How does a nanobody grip a patch made mostly of methionine and other greasy side chains? Such groups are worth burying, but they offer little of the directionality that fixes a partner in one orientation. That was the problem posed by this largely helical site on an SCP2 sterol-binding domain-containing protein from Amphritea sp.

Target sequence: MSDTQAMFEEMVGRFSSSAANGLDAVFQYKLDEGDAYFAAISEGDCTLGKGEHDDPSVVLLMDNQTFSEVLSGEANGMQAFMSGKIRAEGDIMLATRLETLFPVG

Starting nanobody: EVQLVESGGGLVQPGGSLRLSCAASDYSIRFDLVGWYRQAPGKGREFVAAILDSGTTVYADSVKGRFTISRDNSKNTVYLQMNSLRAEDTAVYYCAAVNLRISSEKYWGQGTQVTVSS

A model of the two together, with the target as the first chain:
């Protein structure tokens, strides 16, 4: 299991089904290095997938350090987005829910 | 084109307070995510605080407990209440905003000077 895969598994393990509140969405992550991953939310559950999903709701682009720092709480995701360290394509408003869907510890 | 207008800057003594405002020049445009940045002379632009349309806020560690960001959607305006000001808060303060329903690109204001000096 790569360090990157372990980080995505940790993120998905934090999933809050109550915050999802009926959300059906796919959050595609593309890091500068390594494999892409996606989190698929449906019916109150969240499943991690490896690679690129056929129909993601939003695509999040960032370098691996930014992802690690946001996951650990060393950096704030909304602040990283405002600073241009995270870029988003697709349903960008949906990305604003990530902090409630995958809260930092 | 849409422009953001900052106001409320000025000269204040240490320990004092100021309230900054950021408003869009076109009232029909709304911004889903608004943030404040500051730039002291000879330094890079530094994040201060941001607020979502939902009311969710985030603050830089250096201002937590002293600064409060808020929004009044009826006036399409975001405020930064700055209390317990210190000399190191001296900077030009910029607001930046994103209309997430259109793109991830930021609109920047021209800045308002805050000077904390005894």
């Amino acid at each position: 299991m790569s360090d990157t895969q372990a980080m995505f598994e940790e993120m998905v393990g934090r999933f809050s089904s109550s915050a999802a509140n009926g959300l059906d969405a796919v959050f595609q992550y593309k890091l500068d290095e390594g494999d892409a991953y996606f989190a698929a939310i449906s019916e109150g559950d969240c499943t991690l997938g490896k690679g690129e999903h056929d129909d993601p709701s939003v695509v999040l682009l960032m370098d691996n350090q930014t992802f690690s720092e946001v996951l650990s709480g060393e950096a704030n995701g909304m602040q990283a987005f405002m600073s241009g360290k995270i870029r988003a394509e697709g349903d960008i408003m949906l990305a604003t829910r990530l902090e409630t869907l995958f809260p930092v510890g | 084109e849409v422009q953001l207008v900052e106001s409320g800057g000025g000269l204040v003594q240490p320990g004092g307070s100021l309230r900054l405002s950021c408003a869009a020049s076109d009232y029909s445009i709304r911004f889903d995510l608004v943030g404040w940045y500051r730039q002291a002379p000879g330094k890079g632009r530094e994040f201060v605080a941001a607020i979502l349309d939902s009311g969710t806020t985030v603050y830089a560690d250096s201002v937590k407990g002293r600064f409060t960001i808020s929004r009044d959607n009826s006036k399409n305006t975001v405020y930064l209440q700055m209390n317990s000001l210190r000399a190191e808060d001296t900077a030009v303060y910029y607001c930046a905003a994103v209309n997430l329903r259109i793109s991830s690109e930021k609109y920047w204001g021209q800045g308002t000077q805050v000077t904390v000096s005894s």

All structures and outcomes here were computed, and none was tested experimentally. Numbering runs sequentially along each chain, rather than by an antibody scheme.

In the starting model, the binder's Leu33 lay against the target's Met78, Phe81 and Met82, and its Leu100 against Phe81, Ile92 and Met93. Each mutant was built from, and compared with, the best design so far, which I call the reference. Mutations are always in the binder.

Leucine 33 to phenylalanine, together with leucine 100 to valine, was predicted to weaken binding greatly. The mutant had no reliable pose, so its contacts could not be read. A bulkier ring in CDR1 and a shorter side chain in CDR3 may both have fitted poorly around the target's Phe81, but their effects could not be separated.

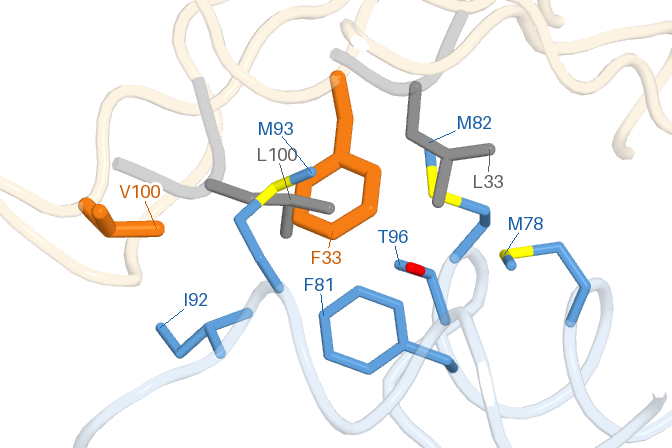
Leucine 33 to phenylalanine and leucine 100 to valine near the target's Met78, Phe81, Met82, Ile92 and Met93, with old side chains gray, new ones orange and target residues blue. These views use one predicted model apiece and draw its polar contacts as dashes; only those that persist from model to model count as bonds in the text.

The predicted effect of valine 58 to threonine with serine 104 to glutamine was stronger binding. In CDR2, Val58 had rested on the target's Asn76 and Met78. The similarly shaped threonine kept the Met78 contact and added a hydrogen bond to Asn76. In CDR3, Ser104 had simply touched the target's Phe81, whereas glutamine also hydrogen-bonded to the backbone of Phe81, Ile86 and Ala88. Both mutations plausibly helped by adding directional bonds while preserving packing, and this mutant became the reference.

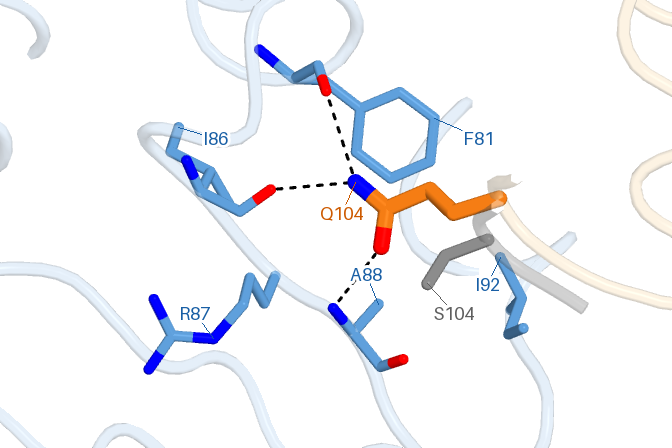
Serine 104 to glutamine beside the target's Phe81, Ile86 and Ala88.

Applied to this reference, leucine 33 to proline with serine 103 to arginine was predicted to be highly detrimental. No dependable pose emerged. Proline restricts the backbone and probably could not replace leucine's reach to the target's Met78, Phe81 and Met82. Ser103 had only grazed the target's Ile92, but a large charged residue there could also have interfered.

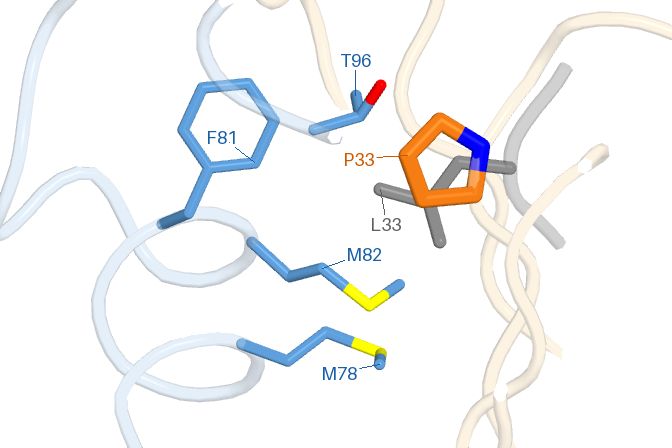
Leucine 33 to proline near the target's Met78, Phe81 and Met82.

With threonine 58 to valine and lysine 106 to phenylalanine, the binder was expected to bind less readily. Valine touched the target's Met78 and Gln79 but had no hydroxyl for Asn76. Lys106 in CDR3 had packed against the target's Met82 and hydrogen-bonded to its backbone, while phenylalanine made no lasting contact. The binder's Gln104 also lost its bonds to the target backbone, suggesting that the disturbance spread along the loop.

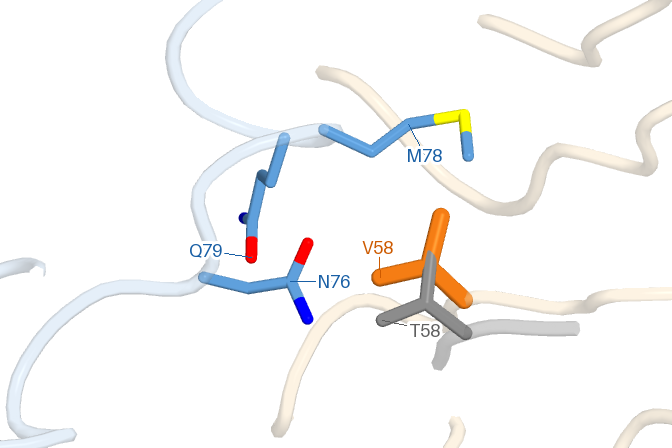
Threonine 58 to valine beside the target's Asn76, Met78 and Gln79.

A single CDR3 mutation, arginine 101 to tyrosine, weakened predicted binding sharply. The mutant could not be placed with confidence. Arg101 had only brushed the target's Met93, so the contacts did not explain a loss this large.

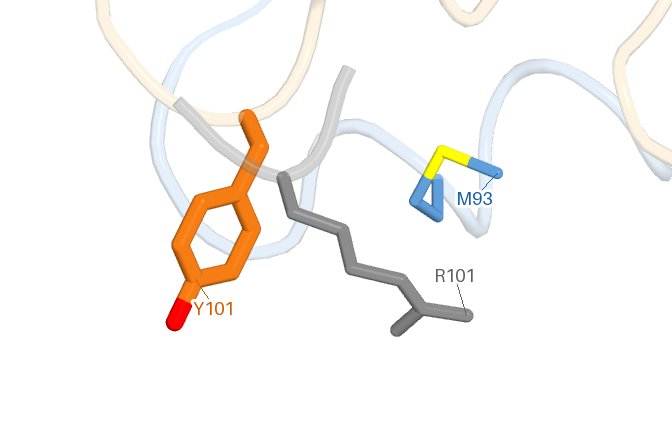
Arginine 101 to tyrosine near the target's Met93.

The expected effect of serine 54 to threonine was binding that was neither stronger nor weaker. Neither residue at this CDR2 position made steady contact with the target, so the extra methyl group had little to act on. The binder's Tyr37 stopped packing against the target's Met82 at no evident cost. The reference stayed unchanged.

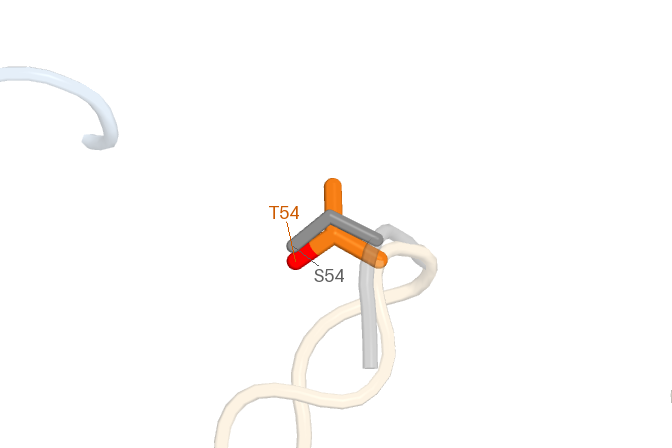
Serine 54 to threonine, with no target residue close enough to be drawn.

Introducing leucine 52 to arginine with lysine 106 to leucine was predicted to be very harmful to binding. The model found no convincing pose. Leu52 in CDR2 had bridged the target's Met78 and Thr96, probably a poor setting for a charge, and leucine at 106 could not supply lysine's side-chain hydrogen bond. Either mutation could have been responsible.

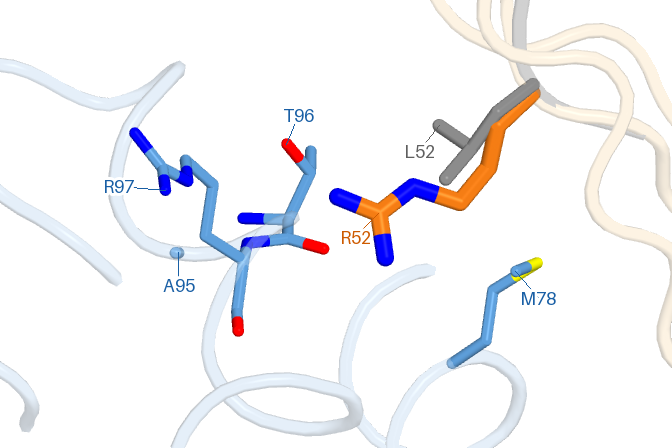
Leucine 52 to arginine, overlaid on the reference pose, near the target's Met78, Ala95, Thr96 and Arg97.

After glutamine 104 to leucine, the binder was expected to bind far less readily. Its pose became uncertain. Leucine is close to glutamine in size but lacks the amide that had bonded to the backbone of the target's Phe81, Ile86 and Ala88. Because this mutation came alone, it was good evidence that the position favored polar chemistry despite its greasy neighbors.

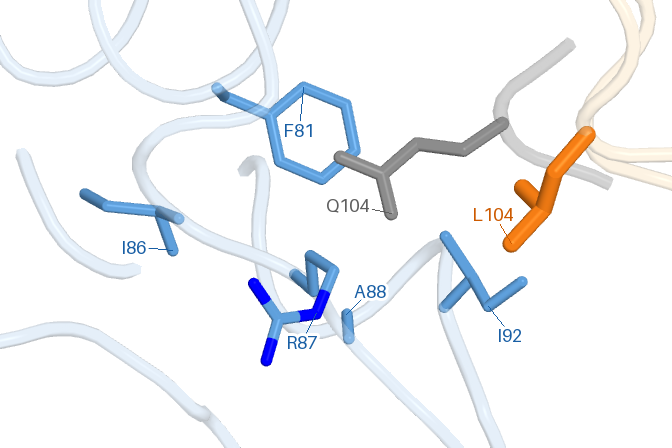
Glutamine 104 to leucine, overlaid on the reference pose, near the target's Phe81, Ile86 and Ala88.

Two CDR3 mutations, isoleucine 102 to tyrosine and lysine 106 to proline, greatly weakened predicted binding. There was no trustworthy pose to inspect. Ile102 had made no steady target contact, though replacing it might have altered the loop's shape. Proline removed the amine available to the target's Met82 backbone. The pair did not reveal which mattered more.

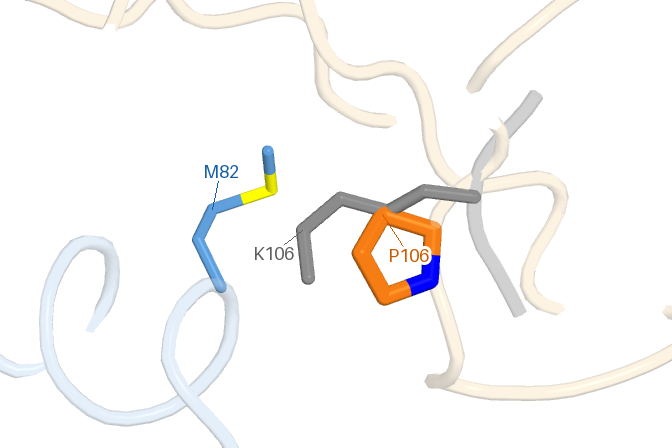
Lysine 106 to proline near the target's Met82.

The computed effect of aspartate 32 to glutamine was tighter binding. Both side chains at this CDR1 position lay against the target's Met93, and the binder's Tyr37 lost its packing on Met82, so the contacts offered no clear explanation. A neutral amide may be easier to hold beside methionine than a carboxylate, which is costly to strip of water. This mutant became the reference.

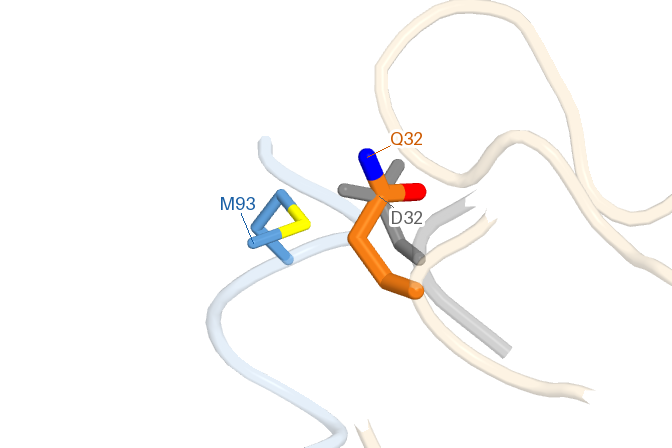
Aspartate 32 to glutamine beside the target's Met93.

On this background, serine 54 to threonine with glutamate 105 to aspartate was predicted to be neutral for binding. Neither position engaged the target steadily before or after, consistent with room for conservative substitutions at both. Neither mutation was carried forward.

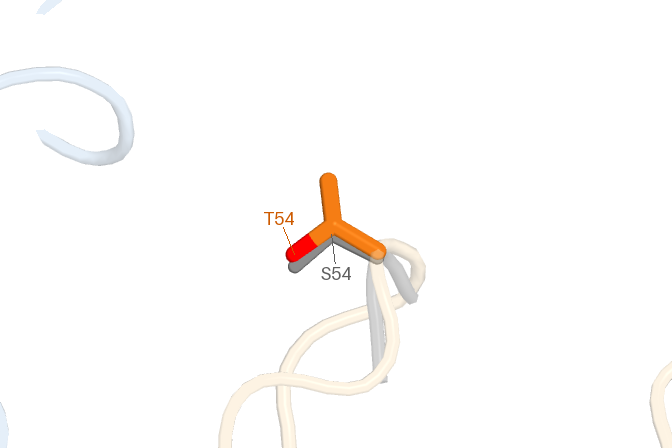
Serine 54 to threonine, with no target residue near enough to appear.

Carrying leucine 100 to arginine, the binder was expected to bind much less readily. Leucine had packed against the target's Phe81 and Met93, while arginine only skimmed Gly90 and Met93. The binder's Tyr37 and Phe47 gained contact with the target's Met82, but Leu33 and Thr56 came away from Met78, and Thr58 stopped packing on Asn76. The charged group apparently could not settle on the hydrophobic patch, and the interface shifted.

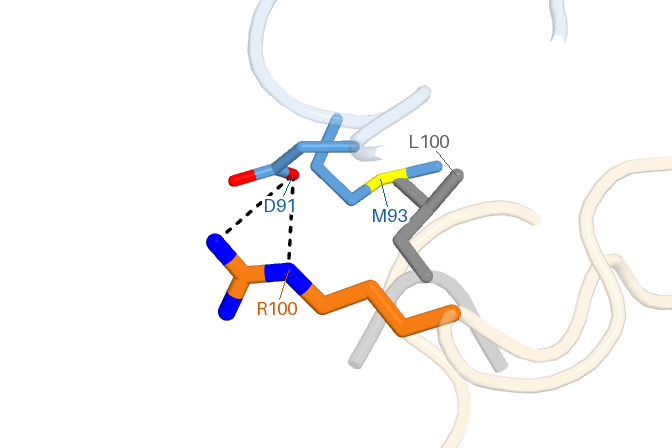
Leucine 100 to arginine near the target's Asp91 and Met93, with the reference overlaid on the mutant's pose.

Glycine 35 to leucine in CDR1, paired with leucine 52 to isoleucine in CDR2, weakened predicted binding severely. Leu35 packed against the target's Met82, which glycine had hardly reached, but Ile52 lost Met78 and only grazed Thr96. The binder's Leu33 also lost the target's Phe81, and Thr56 and Thr58 lost packing on Met78 and Asn76, respectively. Added bulk at 35 may have propped the surfaces apart, or isoleucine's branching may have spoiled the fit.

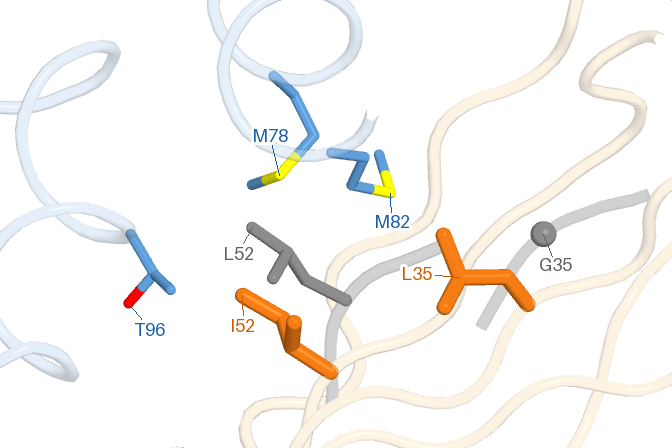
Glycine 35 to leucine and leucine 52 to isoleucine near the target's Met78, Met82 and Thr96.

The predicted effect of valine 98 to tyrosine with lysine 106 to proline was stronger binding. Val98 in CDR3 had no steady target contact in the reference, whereas tyrosine packed against the target's Met82 and hydrogen-bonded to its backbone. Pro106 gave up lysine's bond to that same backbone, and the binder's Tyr37, Phe47 and Ala50 closed around Met82. Tyrosine seemed to take over lysine's job, which could explain why proline was tolerated here but not alongside Tyr102. Both mutations entered the new reference.

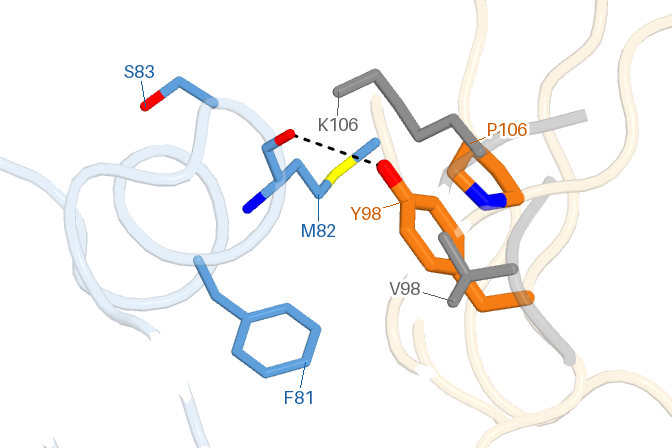
Valine 98 to tyrosine and lysine 106 to proline near the target's Phe81, Met82 and Ser83.

Applied to that reference, leucine 100 to phenylalanine was predicted to be strongly detrimental. The ring kept leucine's contacts with the target's Phe81, Ile92 and Met93 and added Thr96. However, the binder's Thr58 lost hydrogen bonds to the target's Asn76 and Gln79. Tyr98 gained contact with Phe81 but lost its bond to the Met82 backbone, which Tyr37 picked up. The larger side chain probably nudged the binder out of register, at a cost the extra packing did not repay.

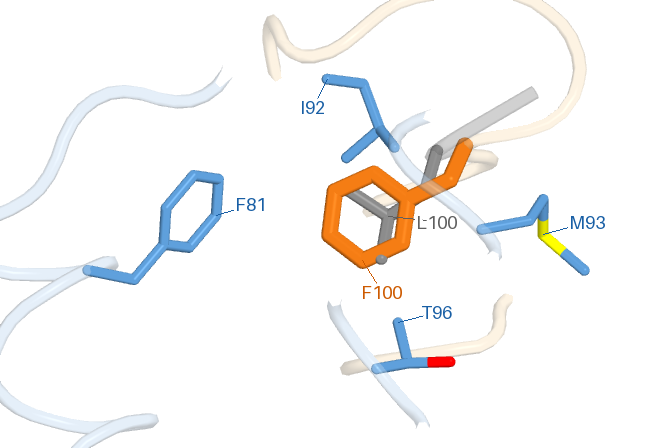
Leucine 100 to phenylalanine among the target's Phe81, Ile92, Met93 and Thr96.

With leucine 33 to methionine and glutamine 104 to tryptophan, the binder was expected to bind far less readily. No well-defined pose remained. Methionine kept position 33 hydrophobic but more flexible, while the bulky indole could hardly reproduce glutamine's bonds to the target backbone. The earlier Leu104 result made tryptophan the likelier cause, without clearing methionine.

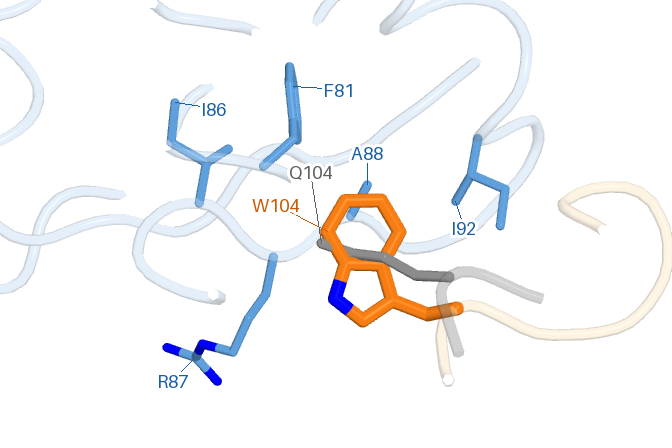
Glutamine 104 to tryptophan near the target's Phe81, Ile86 and Ala88.

Another CDR3 pair, tyrosine 98 to isoleucine and serine 103 to leucine, greatly weakened predicted binding. The binder adopted a different pose, with Ile98 against the target's Thr96 instead of Met82 and Leu103 lacking even serine's faint contact with Ile92. With Lys106 already gone, losing the tyrosine hydroxyl may have left Met82 poorly anchored, though Leu103 could have contributed.

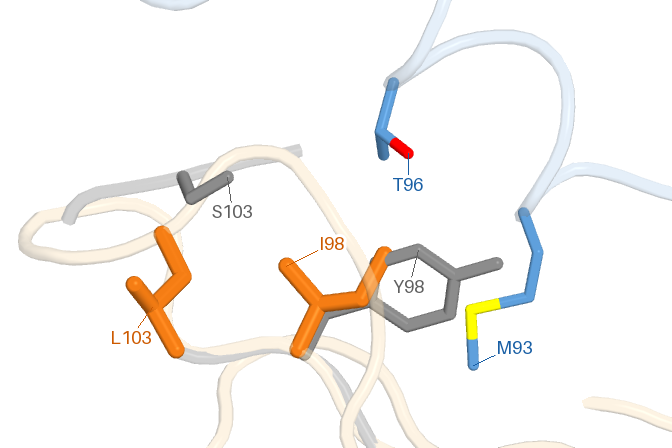
Tyrosine 98 to isoleucine and serine 103 to leucine near the target's Met93 and Thr96, with the reference overlaid on the mutant's pose.

The best design overall combined Gln32, Thr58, Tyr98, Gln104 and Pro106. It was predicted to bind far better than the starting nanobody, although its modelled interface was only moderately confident.

Final sequence: EVQLVESGGGLVQPGGSLRLSCAASDYSIRFQLVGWYRQAPGKGREFVAAILDSGTTTYADSVKGRFTISRDNSKNTVYLQMNSLRAEDTAVYYCAAYNLRISQEPYWGQGTQVTVSS

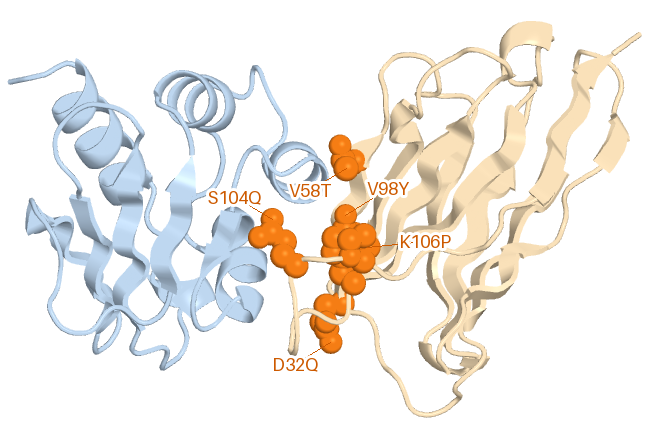
The whole final complex, with the target pale blue, the binder pale orange and side chains that differ from the start shown as orange spheres.

For this target, the predictions favored a closely fitted hydrophobic center held by neutral hydrogen-bonding groups. On the binder, that meant leucines at 33, 52 and 100 covering the target's Met78, Phe81, Met82, Ile92, Met93 and Thr96, with Tyr37, Phe47 and Ala50 around Met82. The preferred polar partners were Gln104 for the target's Phe81, Ile86 and Ala88 backbone, Tyr98 for the Met82 backbone, and Thr58 for Asn76 and Gln79. Beside the target's Met93, glutamine was favored over aspartate at binder position 32, and arginine over tyrosine at 101.

The predictions argued against charge or an aromatic ring at binder position 100, a hydrophobic replacement at 104, and removing Lys106 without another partner for the target's Met82 backbone. They also discouraged replacing Leu33 or Leu52 or enlarging Gly35, though that evidence came only from paired mutations.